The target is a bacterial HPt domain-containing protein: MLKGPPSESGRFRKRKPASDTGNKIRPINFERAITVFDGDETFLRKLLKDFLKNAEGQIQNIRQGISDKNPEIVWREAHSVKGSAMNLTANNLSDLAFELEKIGKSGILEGSAEVLEKLETAFYCLKTYVKDKFEEPKKRGADHENPDCR

The starting binder is an 80-residue minibinder: SRRRRRLLRAYMRINGAPGPHAEEIKEKFDDLVDKYDEEDEEITWEDVEKFLEKFKDKLDEDDYKDLYERIKDFFEEYVQ

Predicted complex (target, then binder):
């Protein structure tokens, strides 16, 4: 069973609009995403769960495409990640996927590995954020963040 | 209801079909939902199943099975 006890938000670390603590970049605008789905957190959780699973595979495909020097796989998979992330208001992830899409469409994969690393980091941040938002909080100071997500 | 149609549309936009025909399938599913929105009619599982079968040849067998199962689970979760 997943529930929402006092979340990390009880620490008063706020998002950027009115931050009174750190400037933690949110991987997804949760309030906007909830509004898009009429306040149905259960459906949003399902959408995000399936998206995270699908996107993880697509990012692996992008990595393989770069390794295989296959630009078409890179831009096709990146295009899909971009669209899905945009619909979820995961704008940072979407922007990075767009960069990879453009690189793949150029046919020249130079620089793609660096953008992929950023994409993978953004994905990890999103995955961690979603887990923290929709799961019971774990012990503080656990492995729920990496330095780049903060 | 309109809510169910909206959620189904969002699911297909976010977690829909993979592959080179993904954008076409997404667009055609939006058209299906638009049709039901205009008539204010309920989308049934049969409607979704017929849609998927229509585009079955545009997906690898494994991709079709995966999409079919994910959408079925999603549809049943929000009430048939």
């Amino acid at each position: 069973m997943l529930k929402g006890p006092p979340s990390e938000s009880g620490r008063f670390r706020k998002r950027k609009p009115a931050s009174d603590t750190g400037n933690k970049i949110r991987p997804i605008n949760f309030e906007r995403a909830i509004t898009v789905f009429d306040g149905d957190e259960t459906f949003l959780r399902k959408l995000l769960k399936d998206f995270l699973k699908n996107a993880e595979g697509q990012i692996q495909n992008i990595r393989q495409g770069i390794s295989d020097k296959n630009p078409e796989i890179v831009w096709r998979e990146a295009h899909s990640v971009k669209g899905s992330a945009m619909n979820l208001t995961a704008n940072n992830l979407s922007d990075l996927a767009f960069e990879l899409e453009k690189i793949g469409k150029s046919g020249i994969l130079e620089g793609s590995a660096e953008v992929l690393e950023k994409l993978e980091t953004a994905f990890y941040c999103l995955k961690t954020y979603v887990k923290d938002k929709f799961e019971e909080p774990k012990k503080r100071g656990a492995d729920h963040e990496n330095p780049d997500c903060r | 209801s309109r809510r169910r149609r909206r959620l189904l549309r969002a699911y297909m936009r976010i977690n829909g079909a993979p592959g080179p025909h993904a954008e076409e399938i997404k667009e055609k599913f939006d058209d299906l939902v638009d049709k039901y929105d205009e008539e204010d009619e309920e989308i049934t599982w049969e409607d979704v199943e017929k849609f998927l079968e229509k585009f079955k040849d545009k997906l690898d067998e494994d991709d079709y099975k995966d999409l079919y199962e994910r959408i079925k689970d999603f549809f049943e979760e929000y009430v048939q």

The site is mostly helical. On the target, Phe37, Phe43, Leu47, Phe51 and Leu88 offer a hydrophobic surface, bordered by acidic Asp38, Asp40 and Asp50 and polar Asn54, Ser84 and Asn87. The binder lays its first helix along this surface, with further contacts from its second and fourth. All structures and binding outcomes here are computational estimates, and none has been measured. Mutations always refer to the binder, and each mutant is compared with the parent sequence, the best design up to that point.

What happens when the first helix takes R6P and Y11L?

Predicted affinity is far lower, and the mutant has no reliable pose. In the parent, Arg6 forms a salt bridge with target Asp38, while Tyr11 lies against target Leu47 and Asp50 and hydrogen-bonds to the latter. Neither replacement can supply those polar bonds, and proline may also distort the helix.

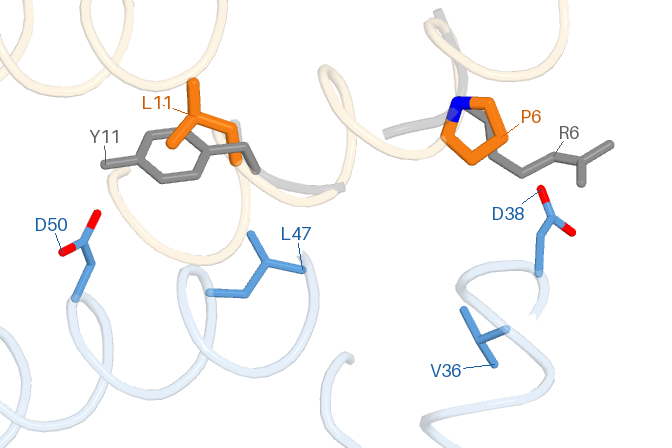
Y11L and R6P on the parent's pose near target Asp38, Leu47 and Asp50, with old side chains gray, new ones orange and target residues blue. Only one of the repeated predictions is pictured each time, with dashes for its possible hydrogen bonds; a bond that most other predictions lack is treated as absent in the text.

How does the binder respond to L7M, Y11F and I14T?

Its predicted affinity is much lower. Met7 meets target Phe43 as leucine did, but Phe11, lacking a hydroxyl, keeps Leu47 and loses Asp50. Thr14 retains the backbone hydrogen bond to target Ser84 while giving up Leu47 and Phe51, and binder Asn15 loses its bond to Asn54. Weaker polar anchoring and thinner hydrophobic packing may both contribute.

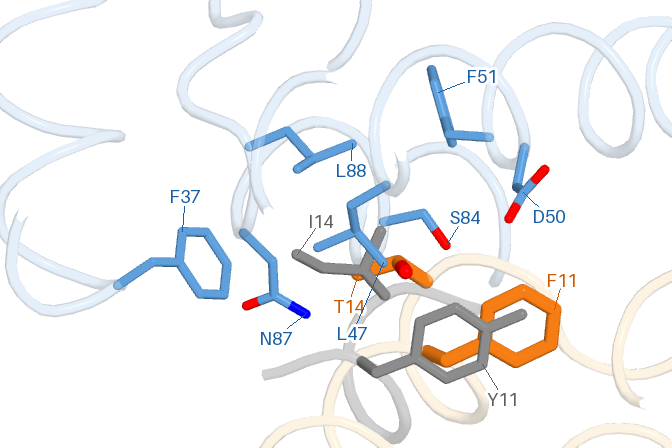
I14T and Y11F beside target Leu47, Asp50, Phe51 and Ser84.

What do Y11R and R70F do together?

They leave predicted affinity far lower, with no dependable pose. Arginine at 11 could in principle pair with target Asp50, but it lacks the ring that tyrosine rests on Leu47. Binder Arg70, in the fourth helix, only grazes target Asn54 in the parent, so the tyrosine is the likelier loss.

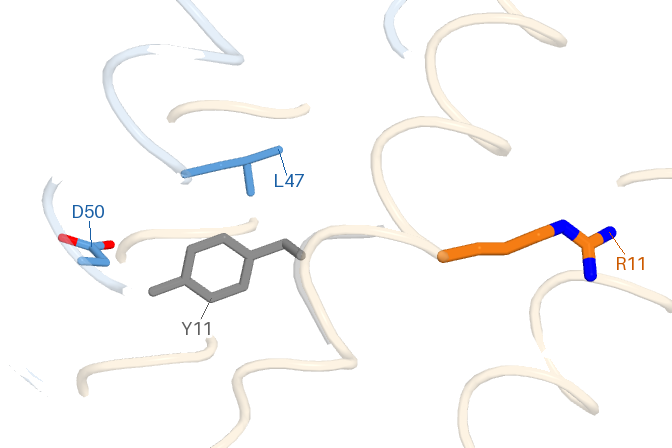
Y11R on the parent's pose, beside target Leu47 and Asp50.

Where do L7F, N15R and F74Y leave the design?

Predicted affinity is lower. Phe7 spreads across target Phe37, Asp40 and Phe43, and Tyr74 adds a hydrogen bond to Asp50. However, Arg15 loses the bonds that asparagine makes to target Asn54 and the backbone of Leu47 and Phe51. Binder Tyr11, though unchanged, also loses Leu47 and Asp50, suggesting that the new contacts come at the expense of more useful ones.

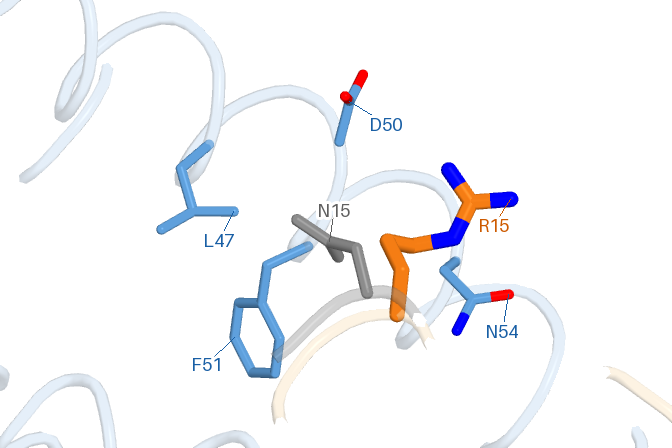
N15R among target Leu47, Asp50, Phe51 and Asn54.

What follows from pairing Y11N with I14W?

The mutant has far lower predicted affinity and no trustworthy pose. The parent's Ile14 fits among target Leu47, Phe51, Asn87 and Leu88, where tryptophan is probably too bulky. Asparagine at 11 is shorter and more polar than tyrosine, and seems unlikely to span target Leu47 and Asp50.

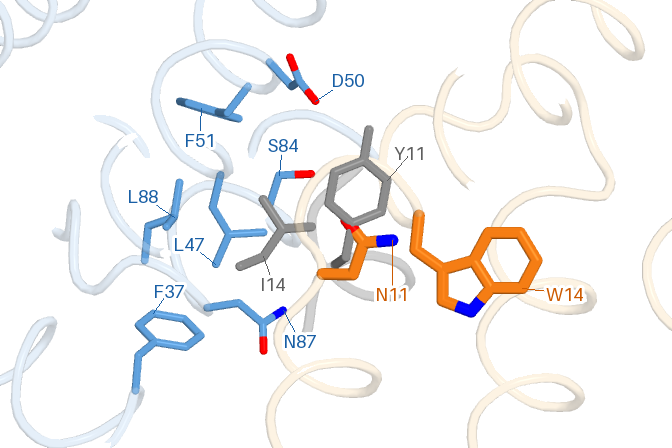
I14W and Y11N on the parent's pose, near target Leu47, Asp50, Phe51 and Leu88.

How does the fourth helix take D63R and Y78L?

Predicted affinity is higher, and this mutant becomes the parent sequence. Leu78 rests on target Phe43 as tyrosine did, and the binder's Glu77 now touches that ring too. Position 63 has no stable target contact before or after. The contacts do not clearly explain the gain or assign it to either mutation.

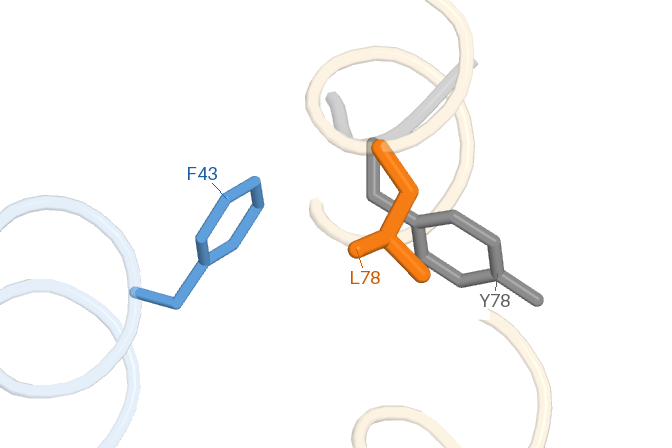
Y78L next to target Phe43.

What is the effect of R3E with F74W?

Predicted affinity is essentially unchanged, so the parent stays. Trp74 keeps target Phe43 and Lys46 and reaches Phe37 and Leu47 as well. Meanwhile, position 3 trades a salt bridge with target Asp40 for a negative charge near Asp38, and binder Asp73 loses its pairing with Lys46. Extra packing may offset poorer electrostatics, or neither may matter much.

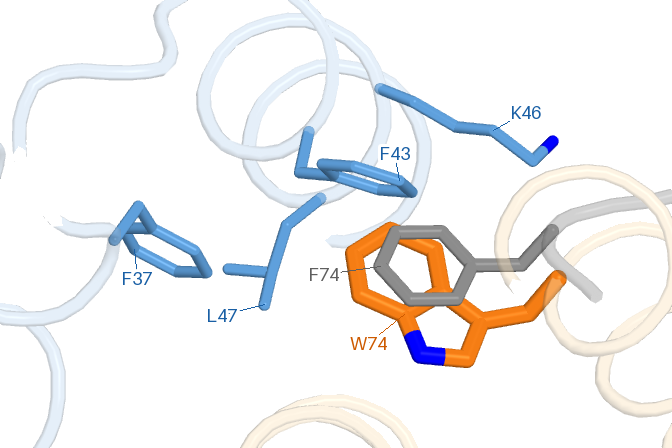
F74W beside target Phe37, Phe43, Lys46 and Leu47.

How do A10E, I14L and the loop mutation P18L fare?

The result is much lower predicted affinity. Leu14 still meets target Leu47, Asn87 and Leu88, but loses Phe51 and the backbone bond to Ser84, so shape may matter as much as hydrophobicity. Glu10 reaches target Val36, bringing negative charge toward an acidic edge. Leu18 leans on target Gln58, which proline only brushes, but removes the ring that constrains the loop.

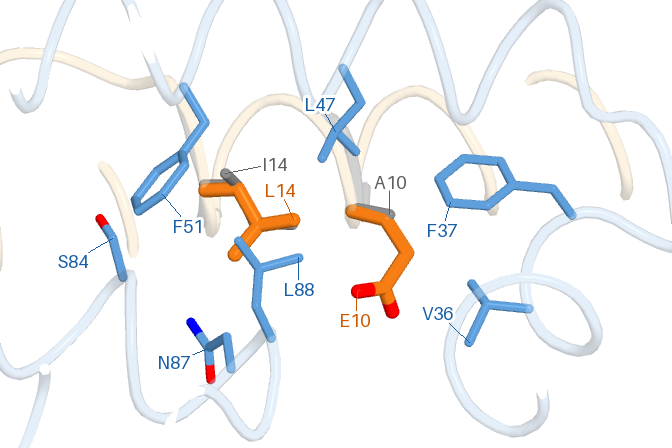
I14L and A10E near target Val36, Leu47, Phe51 and Ser84.

What comes of A10R, I14V and R70Q?

This combination has higher predicted affinity and is carried forward. Arg10 reaches much farther than alanine, touching target Val36 and hydrogen-bonding to the backbone of Asn87. Val14, branched near the backbone like isoleucine, preserves that residue's contacts. Gln70 settles against target Asp50 and bonds to Asn54. The binder's loop also engages, with Pro18 on target Asn54, Gly19 bonded to Ser80 and Pro20 on Arg76. No single mutation can take the credit.

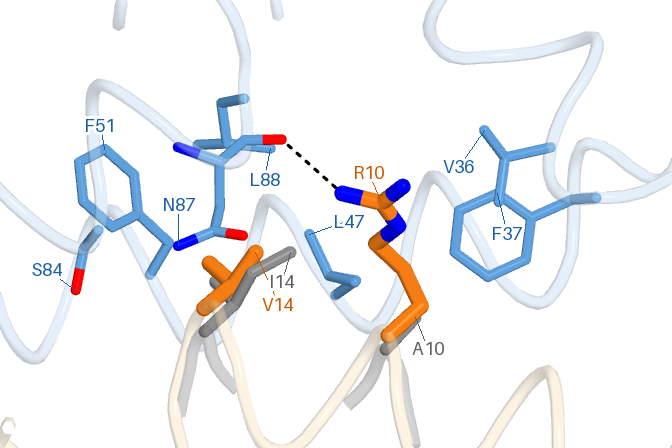
I14V and A10R near target Val36, Leu47, Asn87 and Leu88.

What happens with R6W and R63Y?

Predicted affinity is lower. In this parent, Arg6 bonds to target Asp38 and the backbone of Val36, and Arg63 now forms a salt bridge with the target's Glu77. Trp6 merely lies against Val36, Tyr63 finds no lasting partner, and the loop loses target Ser80 and Arg76. Positive charge seems to suit these acidic spots better than aromatic bulk.

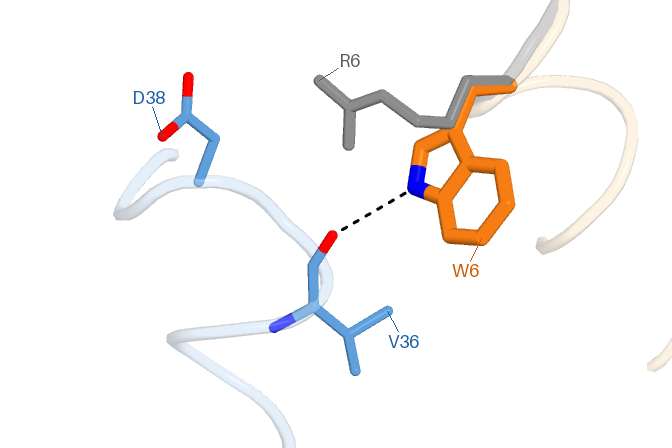
R6W beside target Val36 and Asp38.

How does a mutant carrying R6A, L7R and L78I compare?

It too has lower predicted affinity. Ala6 cannot reach target Asp38 or Val36, and Ile78 slips off Phe43. Arg7 keeps target Phe43 and gains a salt bridge to Asp40 while losing Phe37. That new bridge apparently does not make up for the losses.

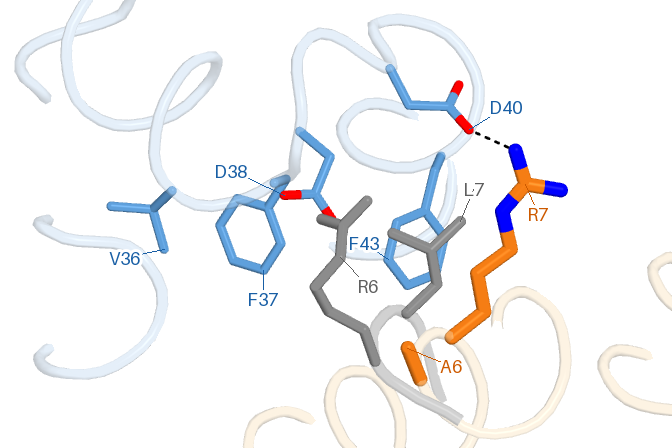
L7R and R6A near target Phe37, Asp38, Asp40 and Phe43.

What do R10F, N15I and E23D bring?

Predicted affinity stays about level, and the parent is retained. Phe10 gives up the bond to target Asn87 but covers Ala33, Val36, Phe37 and Leu47. Ile15 replaces hydrogen bonds to the target backbone with packing on Leu47, Asp50 and Phe51. Asp23, in the second helix, still bonds to target His79. Added hydrophobic contact plausibly balances the lost hydrogen bonds.

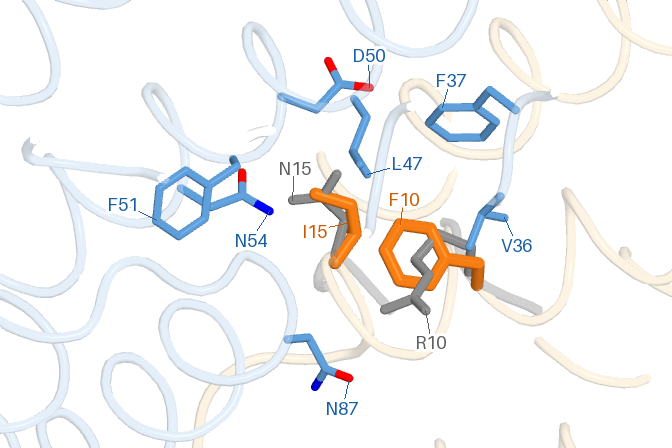
R10F and N15I near target Val36, Phe37, Leu47 and Phe51.

What is the outcome of R10P, N15L and P18V?

Predicted affinity is far lower. The binder shifts, and none of the new residues holds a steady target contact. Binder Arg6 also loses target Asp38 and Val36, and binder Lys26 loses Ser84. Proline in the middle of the first helix is a likely culprit, since it breaks helical hydrogen bonding, though it is not tested alone.

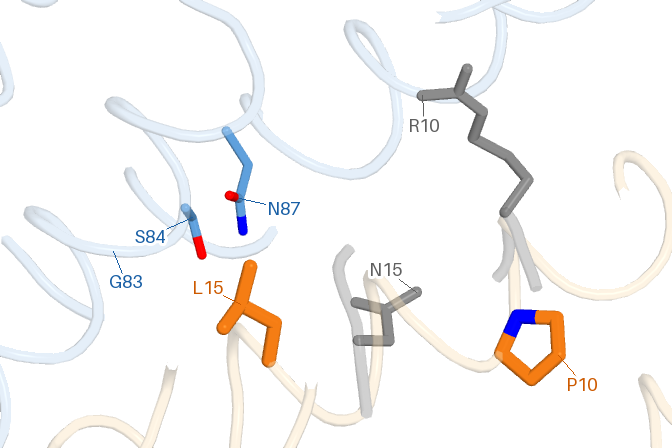
N15L and R10P near target Gly83, Ser84 and Asn87, with the parent laid onto the mutant's pose.

And if R10F comes with V14E and K26D?

Then predicted affinity is much lower, and no convincing pose emerges. Phe10 was tolerated in an earlier mutant, which points to the other mutations. Glu14 would bury a charge among target Leu47, Phe51 and Leu88, while Asp26 removes the lysine that hydrogen-bonds to target Ser84.

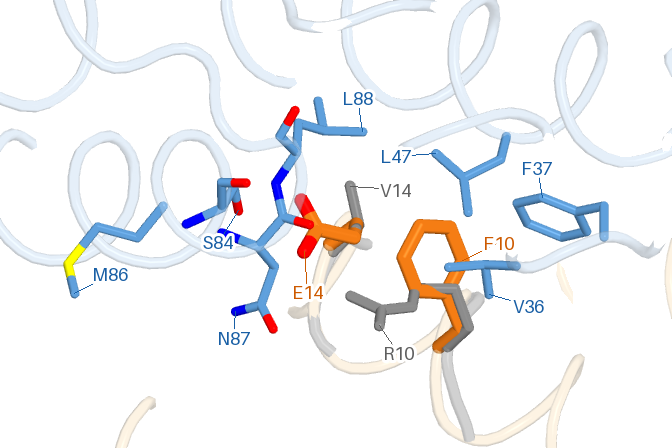
V14E and R10F on the parent's pose, near target Phe37, Leu47 and Leu88.

How do P18E, F74L and L78P affect the design?

Far lower affinity is predicted. Glu18 keeps target Gln58 but loses Asn54, and neighboring Gly19 lets go of Ser80. Leu74 still meets target Phe43 and Lys46, whereas Pro78 loses Phe43. Moving a proline out of the loop and into the fourth helix may unsettle both, even though binder Arg10 gains bonds to target Val36 and Asp38.

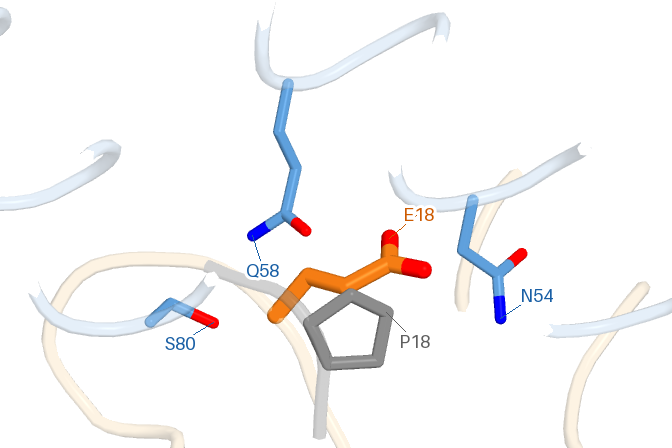
P18E near target Asn54, Gln58 and Ser80.

What results from R3Q, L7N and V48L?

Predicted affinity is higher, making this the new parent sequence. Gln3 gives up the salt bridge to target Asp40, Asn7 keeps Phe43 but releases Phe37, and Leu48 in the third helix has no steady target contact. Binder Arg10, however, now pairs with target Asp38, bonds to the backbone of Val36 and lies on Phe43. This rearrangement may explain the gain, though its cause is not isolated.

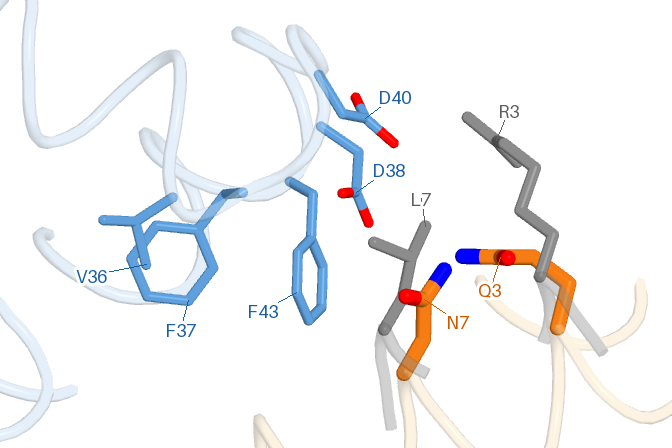
L7N and R3Q near target Phe37, Asp38, Asp40 and Phe43.

What about N15I together with H21Y and E42D?

Predicted affinity is much lower. Ile15 touches target Asp50 and bonds to Asn54 through its own backbone, but loses Leu47 and Phe51, which it covered in the earlier N15I mutant. Binder Ala17 and Gly19 both lose target Ser80. Neither Tyr21 nor Asp42, both in loops, holds a target contact, although His21 skims Arg76 in the parent. Isoleucine's fit at 15 therefore seems to depend on its surroundings.

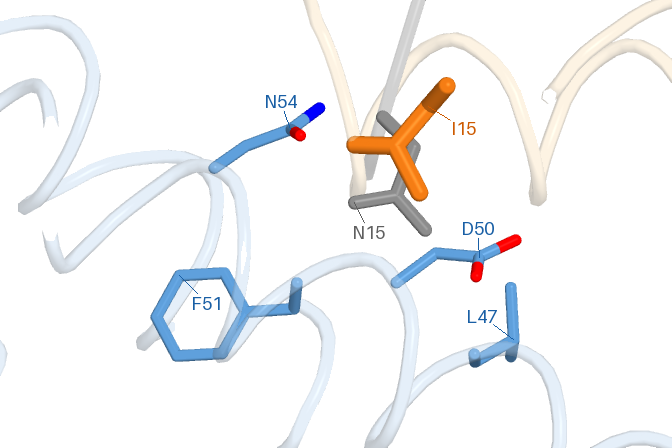
N15I among target Leu47, Asp50, Phe51 and Asn54.

The best design overall carries R3Q, L7N, A10R, I14V, V48L, D63R, R70Q and Y78L. Its predicted affinity is far higher than that of the starting binder, and its interface is modelled with confidence.

Its sequence is: SRQRRRNLRRYMRVNGAPGPHAEEIKEKFDDLVDKYDEEDEEITWEDLEKFLEKFKDKLDEDRYKDLYEQIKDFFEELVQ

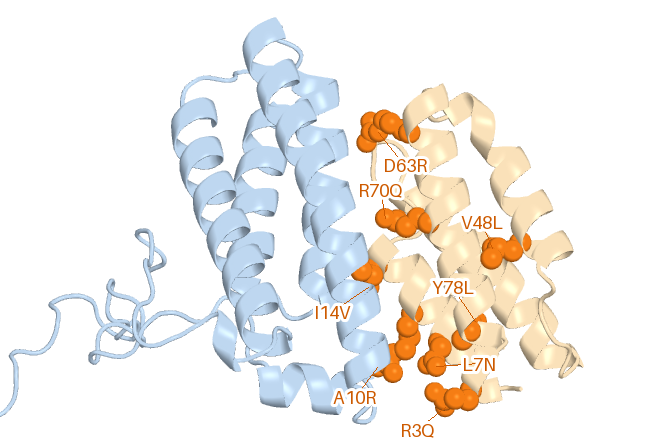
The final complex, with the target pale blue, the binder pale orange and side chains that differ from the start shown as orange spheres.

For this target, the predictions favor an interface built on the binder's first helix. Position 11 suits tyrosine, with its ring on target Phe43 and Leu47 and its hydroxyl at Asp50. Position 14 suits valine or isoleucine against target Leu47 and Leu88. Asparagine at 15 supplies hydrogen bonds to the target's backbone and Asn54, and arginines at 6 and 10 complement target Asp38. Positions 3 and 7 appear more forgiving.

Around this core, the predictions favor a loop that keeps Pro18 and offers its backbone to target Ser80. In the fourth helix they favor an aromatic residue at 74 over target Phe43 and Lys46, glutamine at 70 beside Asn54, and arginine at 63 near the target's Glu77. They disfavor prolines within the contacting helices, replacing Arg6 or Tyr11, and bulky, polar or differently branched residues at 14. Because every mutant combines several mutations, these preferences remain inferences.